Q: This site on archaeal translation initiation factor 1A mixes oily side chains with acidic and basic ones, so a binder must cover hydrophobic surface without stranding charges away from water. Ours is a nanobody, with residues numbered sequentially along each chain rather than by an antibody scheme.

Target: MPRRKKHGDSGPKKIRIARARNGEVYGVVLRMLGNSRLKVYCFDGKVRNARIRGKLVKRMWIREEDVVIVSPWEFQDDKADIVYRYTRSQVSWLQRKGYIPHNYLEEMFDQL

Starting binder: QWQLVESGGGLVQAGGSLRLSCTASGFTISTYFLGWYRQTAGNEREWVALITKIGTTRYADSVKGRFTISRDNAKNTVYLQMNSLKPEDTAVYYCTALGLSDETRDVLQYWGQGTPVTVSS

Predicted starting complex, target first:
Amino acid sequence: MPRRKKHGDSGPKKIRIARARNGEVYGVVLRMLGNSRLKVYCFDGKVRNARIRGKLVKRMWIREEDVVIVSPWEFQDDKADIVYRYTRSQVSWLQRKGYIPHNYLEEMFDQL
Amino acid sequence: QWQLVESGGGLVQAGGSLRLSCTASGFTISTYFLGWYRQTAGNEREWVALITKIGTTRYADSVKGRFTISRDNAKNTVYLQMNSLKPEDTAVYYCTALGLSDETRDVLQYWGQGTPVTVSS
Repeated sequence: MPRRKKHGDSGPKKIRIARARNGEVYGVVLRMLGNSRLKVYCFDGKVRNARIRGKLVKRMWIREEDVVIVSPWEFQDDKADIVYRYTRSQVSWLQRKGYIPHNYLEEMFDQL
Repeated sequence: QWQLVESGGGLVQAGGSLRLSCTASGFTISTYFLGWYRQTAGNEREWVALITKIGTTRYADSVKGRFTISRDNAKNTVYLQMNSLKPEDTAVYYCTALGLSDETRDVLQYWGQGTPVTVSS
């Protein structure tokens, strides 16, 4: 039987992981606020006002309910920069590997 | 004035079905995460189900396969279809909506007043 491969079989795509030593956290986008700003429920239990970095604004198509990595600001922990945005298949991978909880939506309802 | 109003509760025999409805007024549910909780006397509220803005659904293990949450944004209403009911499902059921205030951009959560469900053995 001939092997049938999708376009992406040329190599594995590396999935970016939050760098805890740099203070990075995972979160889910609650709302787009305009002007590259968004509200994120972070999986440390905090809601942050995040911005998309200027170099990423035209390359990062973030939508509500996307899972992201944020980097909280050092002196204003309620604010953050967006570092990365995941696809749905990547979110599933993160959940299977234990990087984010399967129940993060349920936890959001409990925490908020 | 905002409001969430549950309806459709009542008395039903074990193995039966009920459909709960929760209609919002004073705000539009289309940009809200919606959910159902339930509470029995002397216990904390228990999460039952949620549905996101894009239709992703999640269920508590105790109701998985028996309950279905859905939303109808045109009717400003969220539903909980409860099949194969058990006496353990007896509770007051509350709907909730979670979103962001347009004015202040603060996180808001709205709760209904609850609708009682009794499942007789």

How do they meet?

A: All structures and outcomes here are computed predictions, not assay results. The binder's Phe33, Tyr37, Leu50 and Leu98 surround Phe109 on a target helix. CDR2 meets target Glu64, Glu65 and Glu106, while CDR3 reaches target Arg31, Leu33 and Lys39 on the strands.

Q: The first trial puts arginine in place of Thr52, tyrosine in place of Arg58 and tryptophan in place of Arg105. How does this binder stack up against the start?

A: Far behind in predicted binding. In CDR2, Arg52 gains salt bridges to target Glu64 and Glu65, but Tyr58 gives up one to target Glu106. In CDR3, Trp105 loses the hydrogen bond to target Leu33. No single substitution can be blamed.

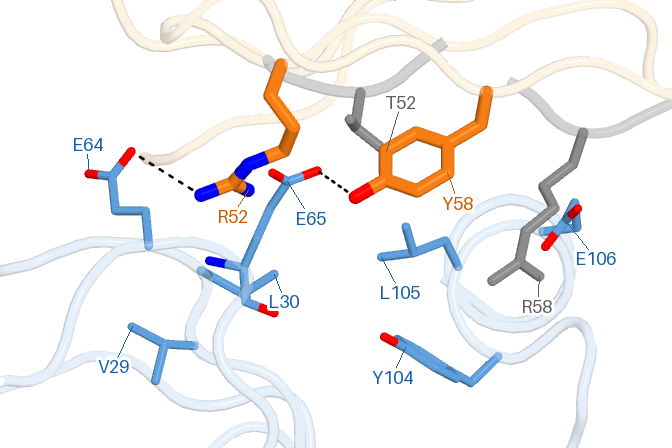
Arginine replaces Thr52 and tyrosine replaces Arg58 near target Glu64, Glu65 and Glu106, with old side chains gray, new ones orange and target residues blue. Only one of the repeated predictions is pictured each time, with dashes for its possible hydrogen bonds; the discussion ignores those that don't recur across predictions.

Q: Does binding rise with tyrosine in place of Phe33 and arginine in place of Ile54?

A: No, it is predicted to fall. Tyr33 in CDR1 keeps the same packing partners. Arg54 pairs with target Asp66 but approaches target Arg63, so repulsion may offset that gain.

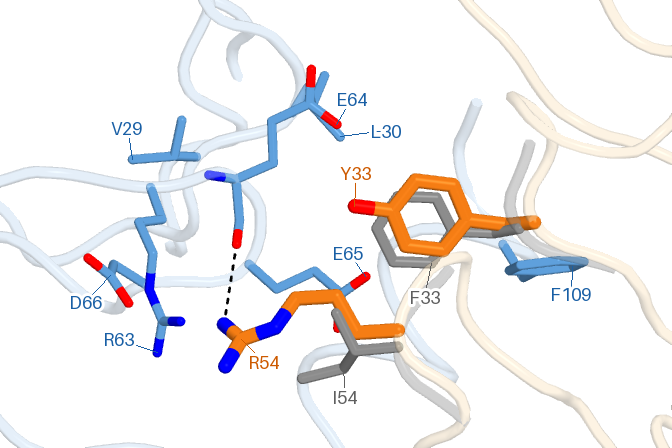
Tyrosine replaces Phe33 and arginine replaces Ile54 near target Arg63, Glu65, Asp66 and Phe109.

Q: How would you rate proline in place of Ile54?

A: Most likely harmful to predicted binding. Proline has no amide hydrogen and constrains the loop, which may explain why both this position and neighboring Lys53 lose backbone hydrogen bonds to target Glu65.

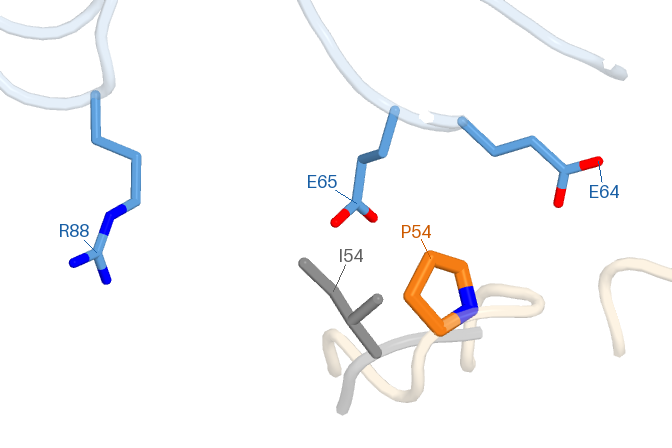
Proline replaces Ile54 near target Glu64 and Glu65.

Q: With valine in place of Leu100 in CDR3, is the binder stronger or weaker?

A: Far stronger, as modelled, and it becomes the running best. Valine keeps leucine's contacts with target Arg31 and Lys39, and binder Thr31 now rests against that arginine. The shorter side chain may fit better, though the contacts hardly explain so large a gain.

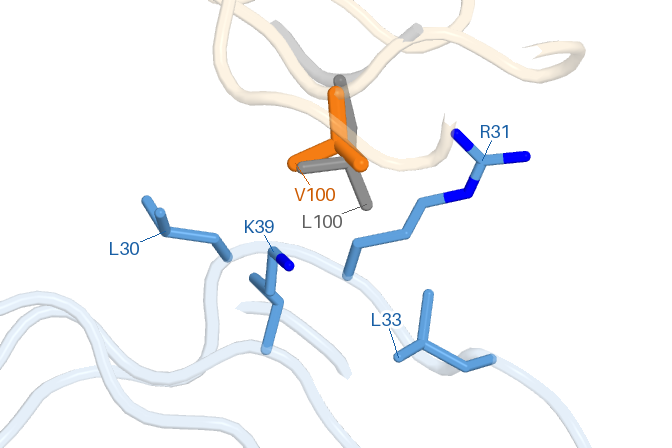
Valine replaces Leu100 near target Arg31 and Lys39.

Q: Does asparagine in place of Arg105 make it bind better?

A: No, predicted binding stays about the same, so arginine remains. Asn105 loses the hydrogen bond to target Leu33 but still lies against it and keeps its backbone bond to target Lys39. The lost bond appears dispensable.

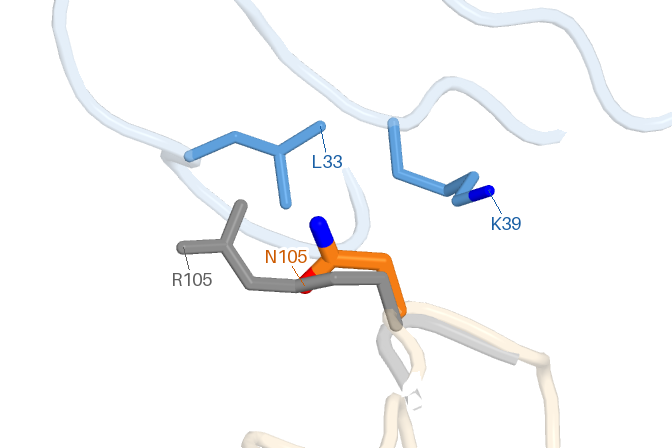
Asparagine replaces Arg105 near target Leu33 and Lys39.

Q: How does tryptophan in place of both Thr31 and Val100 compare with the running best?

A: It is predicted to fall behind. Both rings touch target Arg31, but position 100 loses its backbone bond there, and binder Arg105 lets go of target Leu33 and Lys39. The added bulk may displace CDR3.

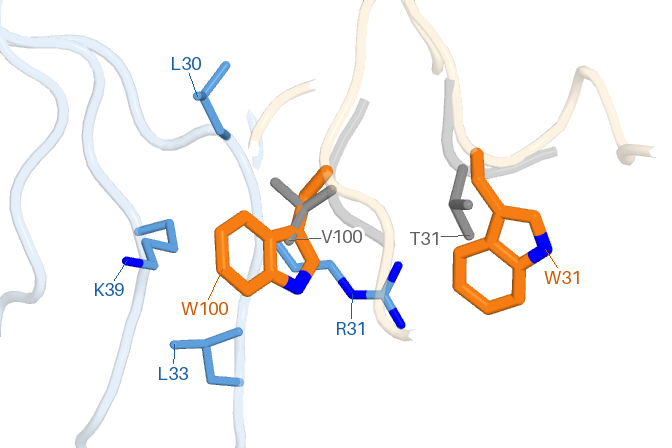
Tryptophans replace Thr31 and Val100 near target Arg31, Leu33 and Lys39.

Q: Does binding rise with glutamate in place of Val100?

A: No, computed binding falls sharply. Glu100 forms salt bridges with target Arg31 and Lys39 but loses its backbone bond to the former, while binder Arg105 leaves target Leu33. In this setting, the charge pairs apparently cannot repay the disturbance.

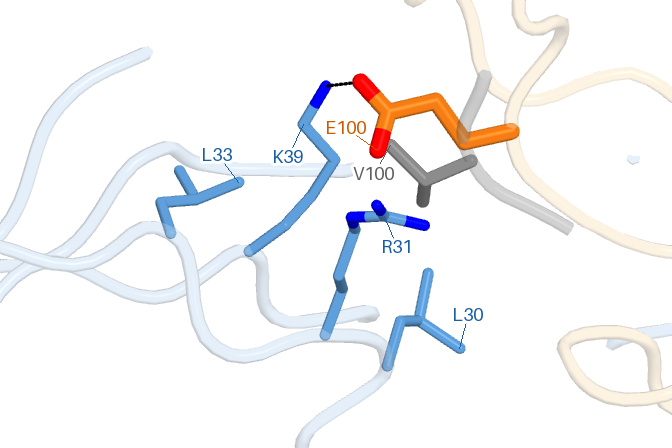
Glutamate replaces Val100 near target Arg31 and Lys39.

Q: Rate this combination: tyrosine in place of Phe33, asparagine in place of Arg105 and arginine in place of Gln109.

A: Beneficial, by prediction, and all three carry forward. Where Gln109 in CDR3 only grazes target Phe109 and Leu112, arginine hydrogen-bonds to their backbones. Binder Arg58 also regains its salt bridge to target Glu106, while Tyr33 loses contact with target Leu30. The new bonds may help, but this trial cannot assign credit.

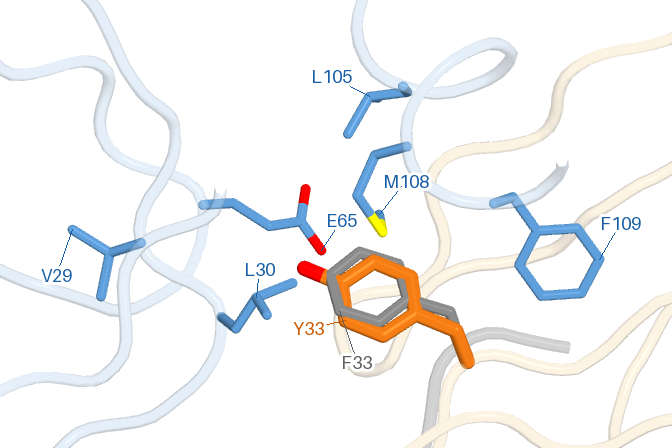
Tyrosine replaces Phe33 near target Leu30, Glu65, Met108 and Phe109.

Q: Is it stronger or weaker with methionine in place of Leu34, glutamate in place of Val100 and serine in place of Val107?

A: Neither; predicted binding is about equal, and none is kept. Binder positions 34 and 107 have little contact before or after. Glu100 here makes the backbone bond to target Arg31, and CDR3 adds bonds to target Lys39 and Val47, perhaps explaining why glutamate is now tolerated.

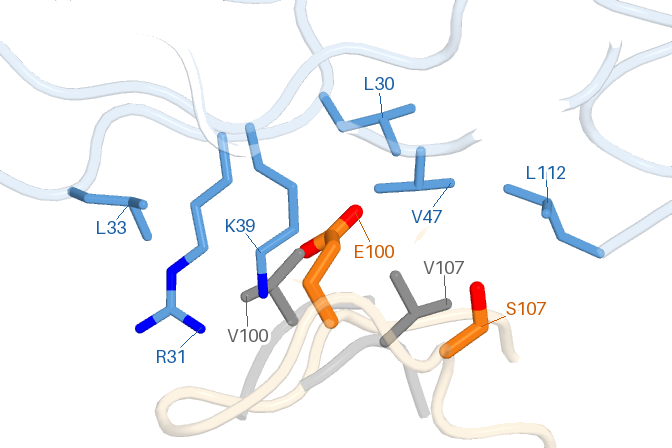
Glutamate replaces Val100 and serine replaces Val107 near target Arg31, Lys39, Val47 and Leu112.

Q: Do leucine in place of Asn105 and phenylalanine in place of Arg109 help?

A: No, modelled binding is far worse. Leu105 keeps asparagine's contacts, but the new ring only presses against target Phe109 and Leu112. It cannot replace arginine's hydrogen bonds, a plausible contributor to the loss.

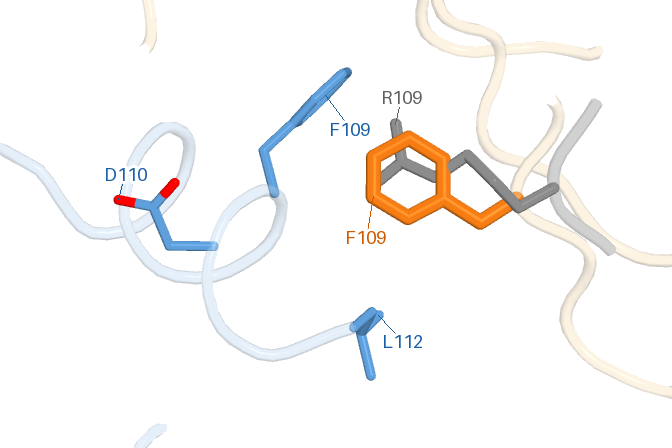
Phenylalanine replaces binder Arg109 near target Phe109 and Leu112.

Q: How does phenylalanine in place of Tyr33, with glutamate in place of Asn105, stack up?

A: Ahead in the predictions, making it the running best. Phe33 recovers contact with target Leu30. Glu105 retains asparagine's contacts and adds a salt bridge to target Arg37, suiting this basic patch. Either substitution or both could be responsible.

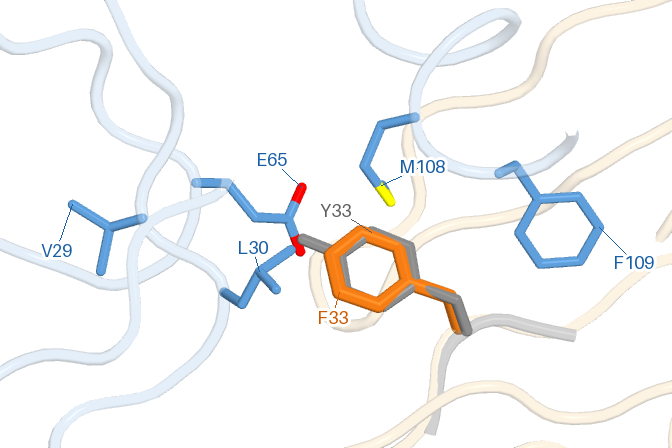
Phenylalanine replaces Tyr33 near target Leu30, Met108 and Phe109.

Q: Does binding rise with histidine in place of Phe33 and valine in place of Thr52?

A: No, it is expected to fall. The smaller, more polar His33 loses target Leu30, and Val52 lacks the hydroxyl for threonine's hydrogen bond to target Glu65. Both losses could matter.

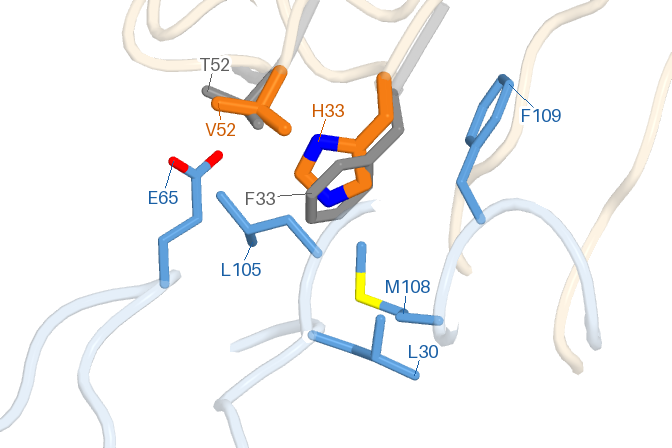
Histidine replaces Phe33 and valine replaces Thr52 near target Leu30, Glu65 and Phe109.

Q: How would you rate valine in place of Leu34?

A: Most likely neutral, the predictions say, so leucine stays. Either side chain at this CDR1 position only brushes target Phe109, which probably leaves little to gain or lose.

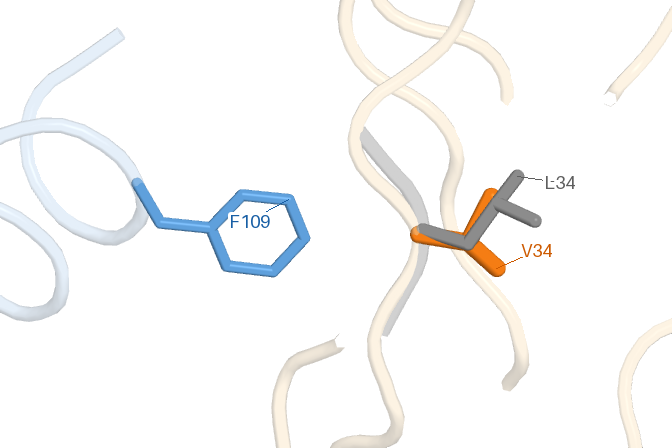
Valine replaces Leu34 near target Phe109.

Q: Is the binder stronger or weaker with arginine in place of Thr52 and tryptophan in place of Arg109?

A: Much weaker, as computed. Arg52 pairs with target Glu65 but nears the positive charge of target Arg88. Trp109 trades hydrogen bonds to target Phe109 and Leu112 for packing. Either change may be costly.

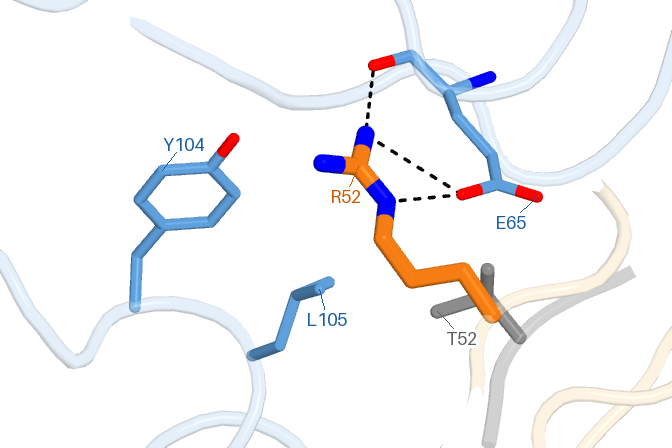
Arginine replaces Thr52 near target Glu65, Tyr104 and Leu105.

Q: Does it bind better with glutamine in place of Thr31, isoleucine in place of Glu105 and leucine in place of Arg109?

A: No, predicted binding is worse. Gln31 scarcely reaches target Arg31, Ile105 loses the salt bridge to target Arg37, and Leu109 drops arginine's bonds to the target backbone. Oily side chains seem poor substitutes for these polar links.

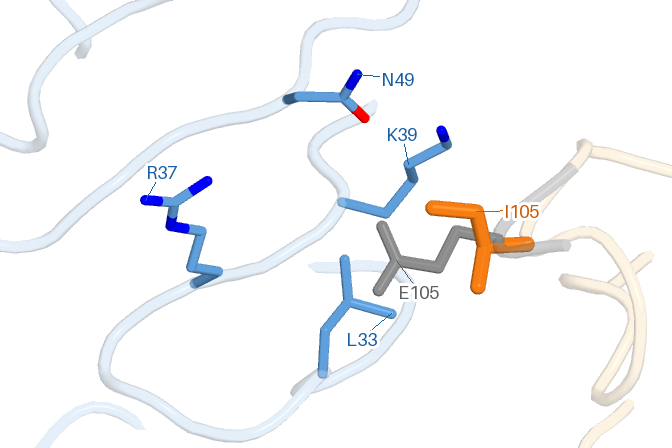
Isoleucine replaces Glu105 near target Leu33, Arg37 and Lys39.

Q: How does asparagine in place of Phe33, with tyrosine in place of Arg58, compare with the running best?

A: It trails in the predictions. Asn33 still touches target Phe109 but loses target Leu30, Glu65 and Met108, and Tyr58 cannot keep the salt bridge to target Glu106. Their separate costs are unknown.

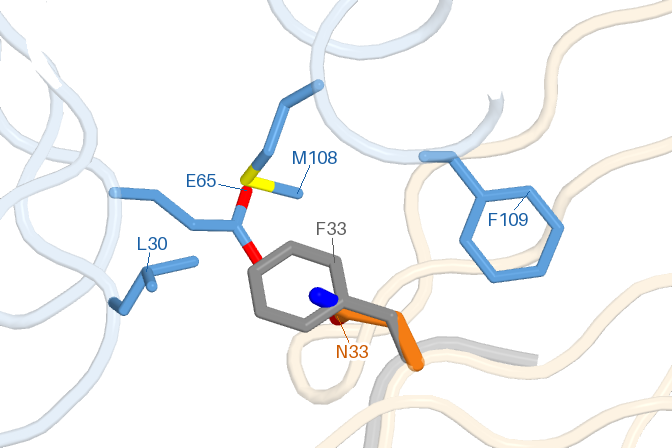
Asparagine replaces Phe33 near target Leu30, Glu65, Met108 and Phe109.

Q: Which variant ranks highest overall?

A: The one that differs from the start by Val100, Glu105 and Arg109. It is predicted to bind far better, with a confidently modelled interface.

Its sequence: QWQLVESGGGLVQAGGSLRLSCTASGFTISTYFLGWYRQTAGNEREWVALITKIGTTRYADSVKGRFTISRDNAKNTVYLQMNSLKPEDTAVYYCTALGVSDETEDVLRYWGQGTPVTVSS

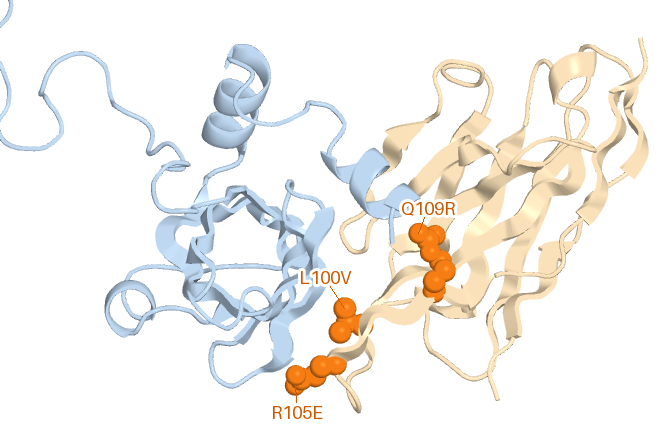
The whole final complex shows the target in pale blue, the binder in pale orange and side chains that differ from the start as orange spheres.

Q: What does this target want from a binder?

A: The predictions favor aromatic and aliphatic cover for target Phe109, supplied by binder Phe33, Tyr37, Trp47, Leu50 and Leu98. In CDR2, they favor a small hydroxyl-bearing residue at 52 and backbone bonds from 53 and 54 to target Glu65, with Arg58 pairing with target Glu106. In CDR3, they favor compact valine at 100, an acid at 105 facing target Arg37, and arginine at 109 bonding to the target backbone, although the last two improve designs only alongside other substitutions.

They disfavor proline at 54, and designs carrying arginine at 52, smaller polar residues at 33 or hydrophobic residues at 109. Extra salt bridges are no guarantee of better predicted binding, especially when existing backbone hydrogen bonds are lost.